Target, a CheW-like domain-containing protein from Halomonas: MATVALVAFEVGSTPYALDARFVHTMAHTPNVSRQIRANALLMAPAVGRLPSHWLTLKDAHGAWQLGVAGNVHLTTLAATQLHPLPPLLKARTHPALCGIGWREDQTPCLLLDGAKLAYPEALTWLSSSDLTAEP

Starting binder, a nanobody numbered sequentially along its chain: QVQLQESGGGLVQAGGSLRLSCAASGNTSSIGKIGWYRQAPGKEREFVAGIEGRSTKYADSVKGRFTISRDNAKNTVYLQMNSLKPEDTAVYYCAAVLRETGDIYWGQGTQVTVSS

Predicted starting complex, target first:
Amino acid sequence: MATVALVAFEVGSTPYALDARFVHTMAHTPNVSRQIRANALLMAPAVGRLPSHWLTLKDAHGAWQLGVAGNVHLTTLAATQLHPLPPLLKARTHPALCGIGWREDQTPCLLLDGAKLAYPEALTWLSSSDLTAEP
Amino acid sequence: QVQLQESGGGLVQAGGSLRLSCAASGNTSSIGKIGWYRQAPGKEREFVAGIEGRSTKYADSVKGRFTISRDNAKNTVYLQMNSLKPEDTAVYYCAAVLRETGDIYWGQGTQVTVSS
């Protein structure tokens, strides 16, 4: 039976998963400037607590980090538990959302395509550090 | 916690105008930046306009047509959109950034549709 290793995490109460091969490192503190919290990337509600884990991913411009506040764990799903996302739903969500992972006795998780996850350069204005306006 | 609620979207003919509002509630005194992004179906979110204090910034595609402003008494930010074009059709999202933490909050979005 073919299986997929996934890094699973929650954003708010919504479970997400990402093929573990796209997660290069995981740390408790960020160490690159190209970083964003998962709720901001996925346009989910703010969770009111600091990220406990920072996942290192890569895109065409290099390493970037995604901050997640909940539990992060490795899990394995069989290929038969993975289902494509309907096109209408995909049009209303982040472009990297690609499917649903069915988990018995649990809320299904939303699958992210790590090849389509990229640091959102368009949001750089929101994260600019020149906001300090220091005296 | 900050909550953002957009309003003012709708259907309008090309060349027309709309005014979007973003009402902020909760811990609004902590907001440092607030602005507008938009997302057309199947495309990435793109920056439209932002305000930080008295400073404003605009995407090149909307300069001269869109104006961002703030009413501090109402904790509301406005986007006046003039000379609308079909390519302005998108869901418009308000976003706020907390001054001290850099936390980002998003609204639910409001649909703007510009027909030719």
């Amino acid at each position: 039976m073919a299986t997929v290793a996934l890094v699973a995490f929650e954003v708010g109460s919504t479970p997400y998963a990402l093929d573990a091969r796209f997660v290069h490192t995981m740390a408790h503190t960020p160490n690159v400037s190209r970083q964003i919290r998962a709720n901001a990337l996925l346009m989910a509600p703010a969770v009111g607590r600091l990220p406990s884990h920072w996942l290192t991913l890569k895109d065409a411009h290099g390493a970037w980090q995604l901050g997640v506040a909940g539990n992060v764990h490795l899990t394995t799903l069989a290929a038969t538990q993975l289902h494509p996302l309907p096109p209408l739903l995909k049009a209303r969500t982040h472009p990297a959302l690609c499917g649903i992972g069915w988990r018995e006795d649990q809320t299904p998780c939303l699958l992210l395509d790590g090849a389509k996850l990229a640091y959102p350069e368009a949001l750089t204005w929101l994260s600019s550090s020149d906001l300090t306006a220091e005296p | 916690q900050v909550q953002l609620q957009e309003s003012g979207g709708g259907l309008v003919q090309a060349g027309g105008s709309l005014r979007l509002s973003c009402a902020a509630s909760g811990n609004t005194s902590s907001i440092g930046k607030i602005g507008w992004y938009r997302q057309a179906p199947g495309k990435e979110r793109e920056f439209v306009a932002g305000i930080e204090g008295r400073s404003t910034k605009y995407a090149d595609s909307v300069k001269g047509r869109f104006t961002i402003s703030r009413d501090n008494a109402k904790n509301t930010v406005y986007l006046q959109m003039n000379s609308l074009k079909p390519e302005d059709t998108a869901v418009y999202y308000c976003a706020a950034v907390l001054r001290e933490t850099g936390d980002i909050y998003w609204g639910q979005g409001t649909q703007v549709t510009v027909s030719s």

The site centres on two largely helical stretches of the target, R37 to A46 and A122 to S128. At the start, binder Y37, R45 and W106 hydrogen-bond to the target backbone, while binder F47 and I104 meet target W125 and L126, respectively. All structures here are models, and all outcomes are computed rather than measured. Each mutant is built on the incumbent, the best design so far, and compared with it.

Problem: Does G35R+D103Y make a better or a worse binder?

Solution: A worse one, by prediction. In CDR1, G35 grazes target W125, and in CDR3, D103 forms a salt bridge with target R37. The mutant cannot be placed reliably. Crowding by arginine, loss of the bridge, or both could be responsible.

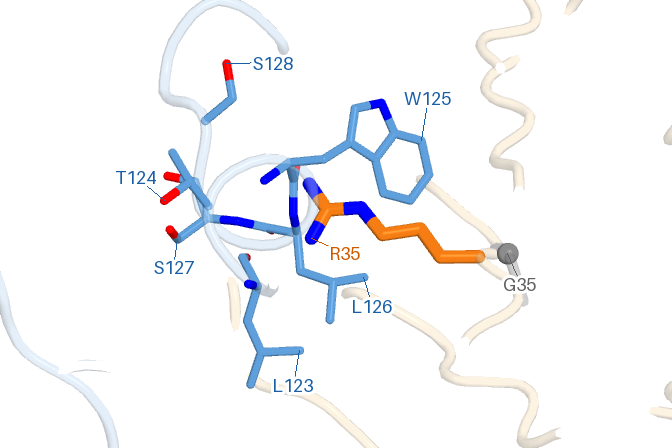
G35R overlaid on the incumbent's pose near target W125 and L126, with old side chains gray, new ones orange and target residues blue. The close-ups each come from a single predicted structure, whose polar contacts are dashed; the text follows the consensus of the predictions, so the two can differ.

Problem: If E100Y were the only difference from the incumbent, would binding remain the same?

Solution: No, it is predicted to decrease. E100 in CDR3 has no lasting hold on the target, yet with tyrosine the binding mode becomes uncertain. The contacts do not explain why.

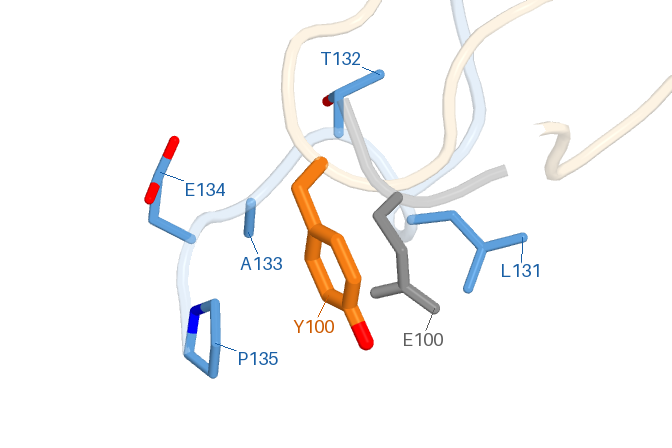
E100Y beside target L131 to P135.

Problem: Would G35I+E52D+K57F be a stronger or a weaker candidate?

Solution: Weaker, the modelling suggests. G35 and CDR2's K57 both border target W125, while E52 lies near the like-charged target D130. Aspartate keeps that charge and the other changes add bulk, but with no dependable pose the blame cannot be assigned.

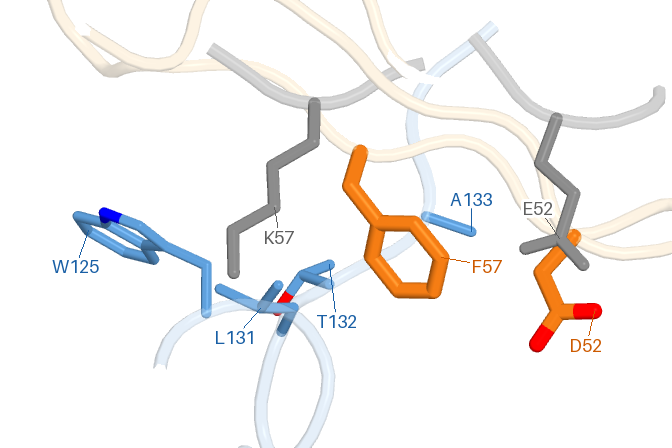
K57F and E52D near target W125 and L131.

Problem: How does K57L affect recognition of the target?

Solution: Predicted recognition suffers. K57 rests against target W125, and the leucine mutant finds no convincing placement. Lysine may suit this spot because its long chain can lie along the ring while its charge stays in water.

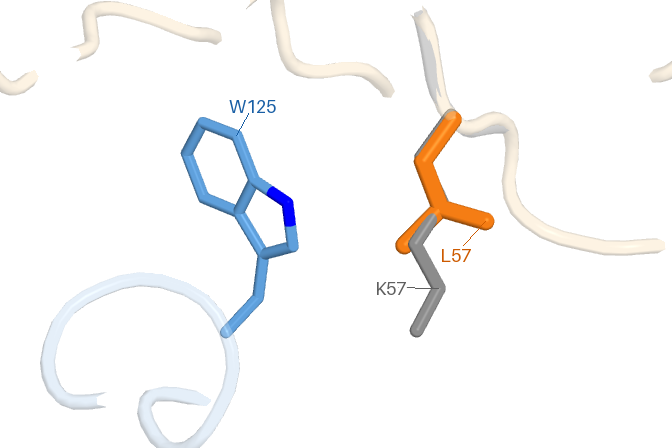
K57L overlaid on the incumbent's pose beside target W125.

Problem: Should E52S+T101S+G102D be considered a downgrade?

Solution: No, a predicted upgrade, and it becomes the incumbent. S52 removes the negative charge near target D130 and brushes target W125 and L131. In CDR3, S101 gives up threonine's faint touch on target R37, while D102 forms a salt bridge with that arginine where glycine made no steady contact. Binder K33 also gains a hydrogen bond to the backbone of target S128. Both charge changes plausibly help, though this mutant cannot separate them.

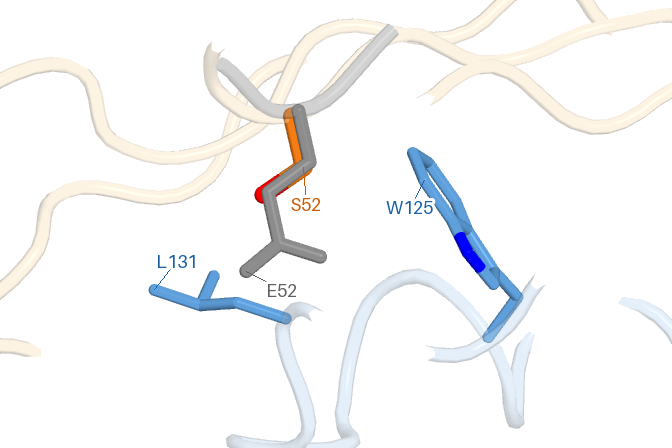
E52S beside target W125 and L131.

Problem: Were the binder to carry S29F+G35A, how would it fare?

Solution: Likely better, by computation, and both changes are kept. CDR1 position 29 makes no steady target contact before or after. A35 nestles against target W125, which glycine only skimmed, and binder S52 now sits against that ring too. The added methyl may fill a small gap, but an indirect effect of F29 remains possible.

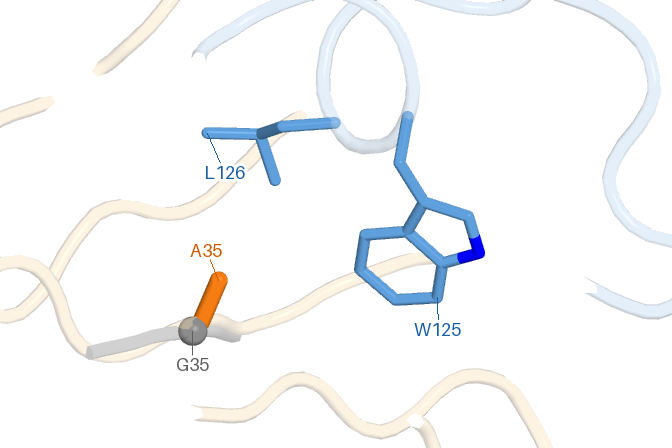
G35A beside target W125 and L126.

Problem: Is the binder better or worse with G50V+K57Y+D102W?

Solution: Far worse, as modelled, with no trustworthy pose. In the incumbent, CDR2's G50 just reaches target W125, K57 lies against target W125 and P135, and D102 pairs with target R37. All three side chains grow and the acid disappears, so several causes are plausible.

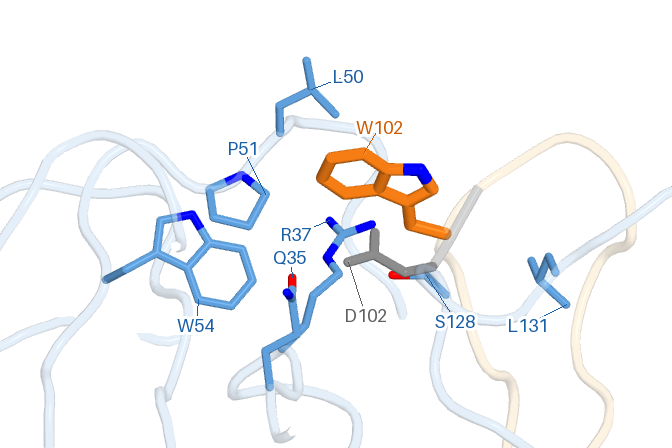
D102W near target Q35, R37 and W54.

Problem: With I51F+D102G, would binding stay the same?

Solution: No, it is expected to fall sharply. CDR2 position 51 only grazes target W125 with either side chain. G102 trades the salt bridge with target R37 for a faint touch on target L131. Neighbouring D103 loses its packing on R37 and its hydrogen bond to target N39, although binder V97 gains contact with L131. This points toward a loosened CDR3, without clearing F51.

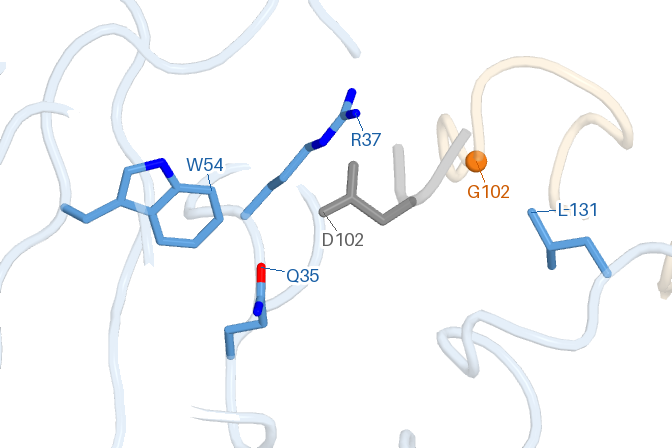
D102G near target R37 and L131.

Problem: Is the S52E mutant a stronger or a weaker candidate?

Solution: Weaker, in the prediction. Serine sits against target W125, whereas the restored glutamate keeps no steady contact. This single reversal supports a role for S52 in the earlier gain, perhaps because it is small and brings no negative charge toward target D130.

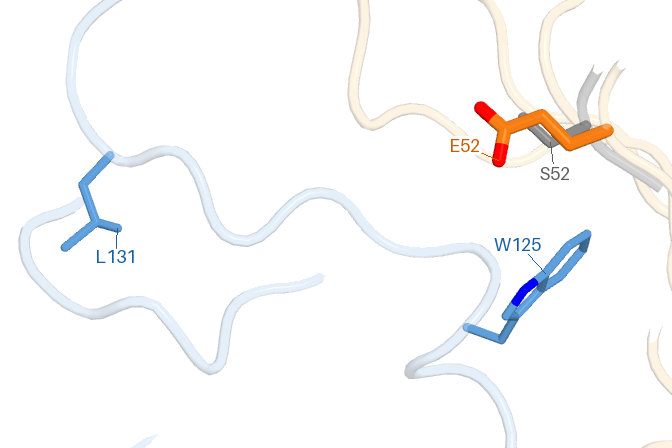
S52E beside target W125 and L131.

Problem: What does G50K+D103G do to recognition?

Solution: Modelled recognition suffers greatly, and the binder's placement becomes unclear. D103 has a salt bridge to target R37, hydrogen bonds to target N39 and the G48 backbone, and contact with target A46. Glycine has no side chain to supply these, and lysine at 50 may also crowd target W125.

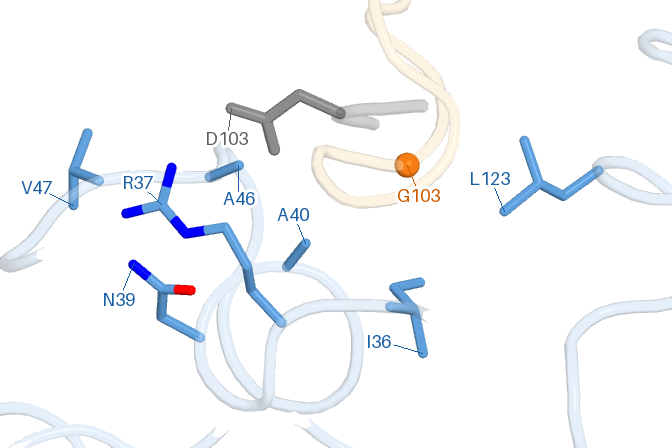
D103G near target R37, N39 and A46.

Problem: Does A35G+S52E+D103P count as a downgrade?

Solution: Yes, a large predicted one, with no settled pose. It takes away the two small side chains that meet target W125, and proline cannot reproduce D103's bonds to target R37 and N39. S52E alone is unfavorable, so the other changes probably deepen the loss.

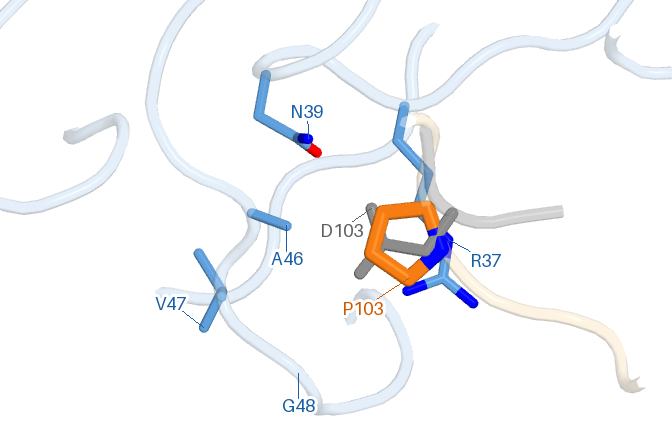
D103P overlaid on the incumbent's pose near target R37 and N39.

Problem: How would a binder carrying A95K+Y105I fare?

Solution: Likely much worse, according to the model, which finds no reliable arrangement. In CDR3, A95 lightly touches target L126 and Y105 leans on target A46. A long, charged lysine seems ill suited to a leucine neighbour, but losing the tyrosine ring may matter too.

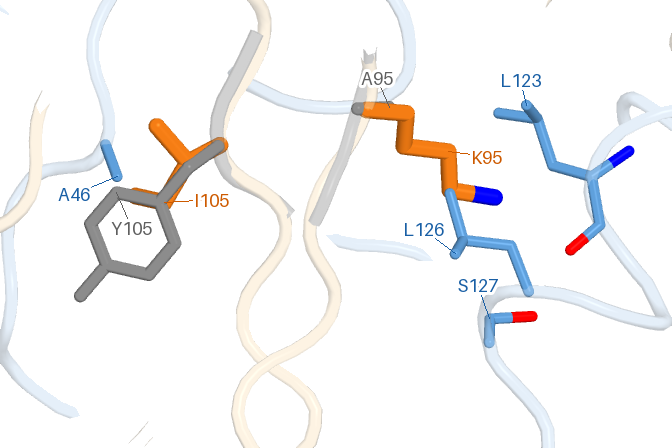
A95K and Y105I overlaid on the incumbent's pose near target L126 and A46.

Problem: Does V97G give a better or a worse binder?

Solution: A better one, by prediction, and it is the new incumbent. V97 in CDR3 presses on target L126, which glycine hardly reaches, but binder I104 gains contact with target S127. Removing the branched side chain may let the loop settle more comfortably against this helix.

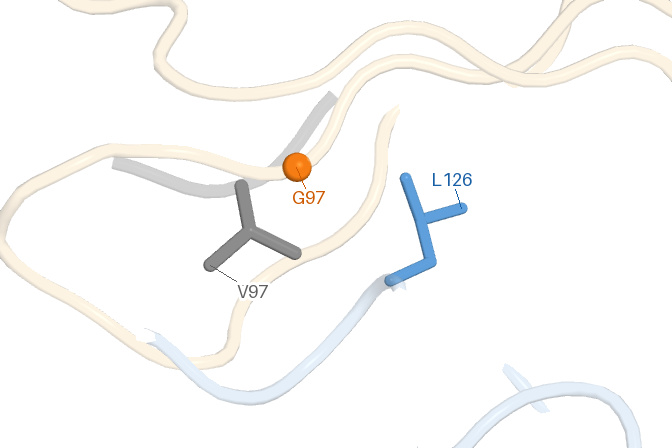
V97G beside target L126.

Problem: Would binding be unchanged by I51V+A95F?

Solution: No, computed binding drops steeply, and no clear pose emerges. I51 and A95 make only glancing contact with target W125 and L126, respectively. Valine is a modest trim, so crowding by phenylalanine is the likelier cause, although neither change at 95 is tested alone.

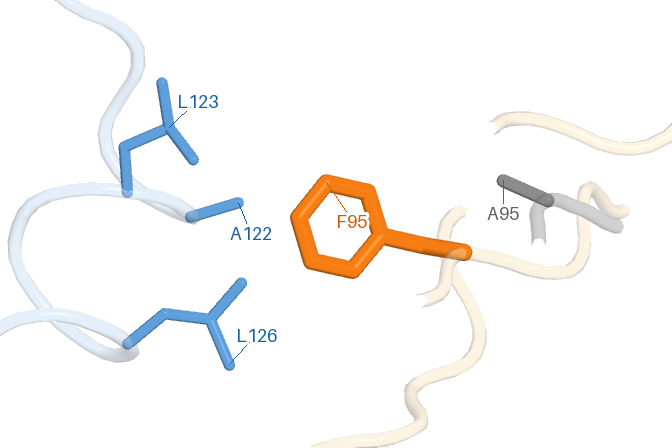
A95F near target A122, L123 and L126.

Problem: Would D103H make a stronger or a weaker candidate?

Solution: Much weaker, the prediction indicates. Histidine still lies against target R37 and hydrogen-bonds to it, but the salt bridge and the bond to target N39 are gone. Touching the arginine is apparently not enough, and the carboxylate itself seems to matter.

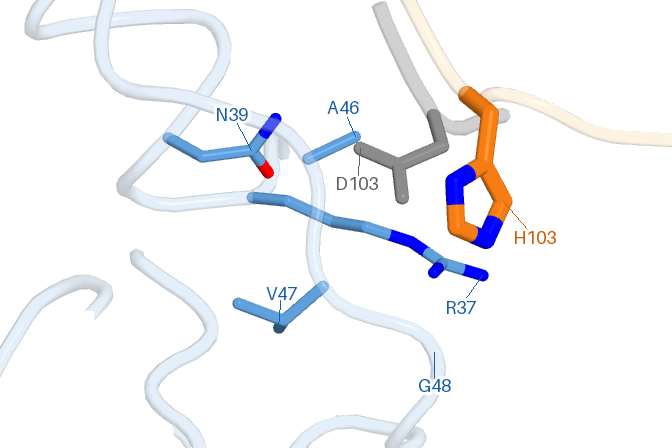
D103H near target R37 and N39.

Problem: What is the effect of D102L on recognition?

Solution: It is predicted to suffer. D102 forms a salt bridge with target R37 and touches target S127, whereas leucine contacts target Q35 instead. That nonpolar contact seems a poor exchange for the charge pair.

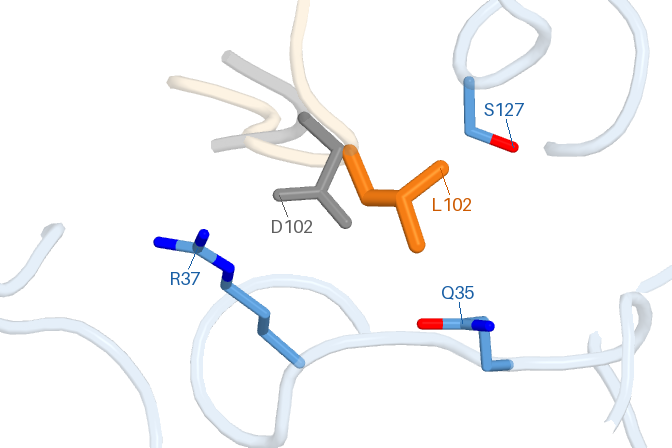
D102L near target Q35, R37 and S127.

Problem: Should A35L be regarded as a downgrade?

Solution: Yes, a severe one in the model, leaving the pose uncertain. In this incumbent, A35 only brushes target W125 and L126, but that need not mean spare room. Leucine is probably too large, which fits the earlier mutants carrying arginine or isoleucine here.

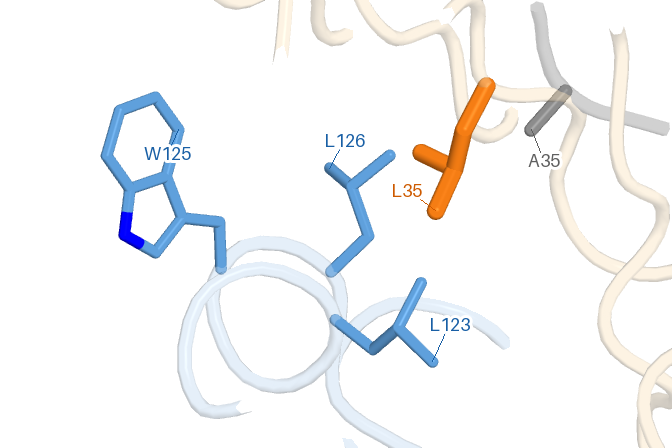
A35L near target L123, W125 and L126.

The best design overall carries S29F+G35A+E52S+V97G+T101S+G102D. It is predicted to bind far better than the start, with a confidently modelled interface.

Final binder: QVQLQESGGGLVQAGGSLRLSCAASGNTFSIGKIAWYRQAPGKEREFVAGISGRSTKYADSVKGRFTISRDNAKNTVYLQMNSLKPEDTAVYYCAAGLRESDDIYWGQGTQVTVSS

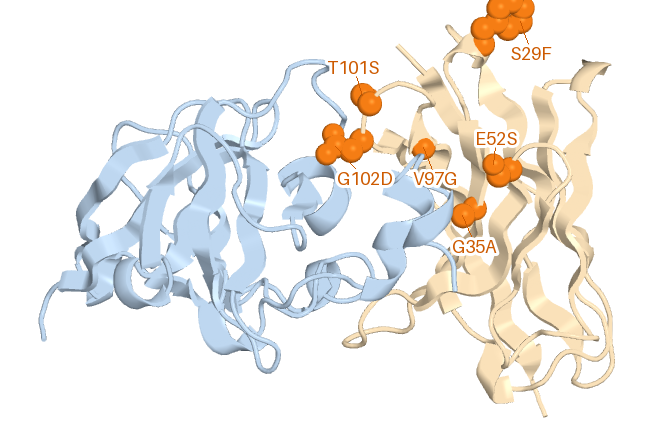
The whole final complex, with the target pale blue, the binder pale orange and side chains that differ from the start as orange spheres.

The predictions favor a binder that offers target R37 two acids, D102 and D103, with D103 also bonding to target N39. Around target W125 and L126, they favor small binder residues: alanine at 35, serine at 52, glycine at 97 and, less certainly, the original G50 and A95. Lysine at 57 is preferred to leucine.

Much of the modelled interface rests on binder residues that are never varied. K33, Y37, R45 and W106 hydrogen-bond to the target backbone, while F47, Y93, I104 and W106 provide aromatic or aliphatic surfaces for target W125, M43, L126 and L123, respectively.

The predictions argue against bulk at binder position 35, glutamate at 52 and loss of either acid facing target R37. They also warn against assuming that a residue with no steady contact, such as binder E100, is free to change.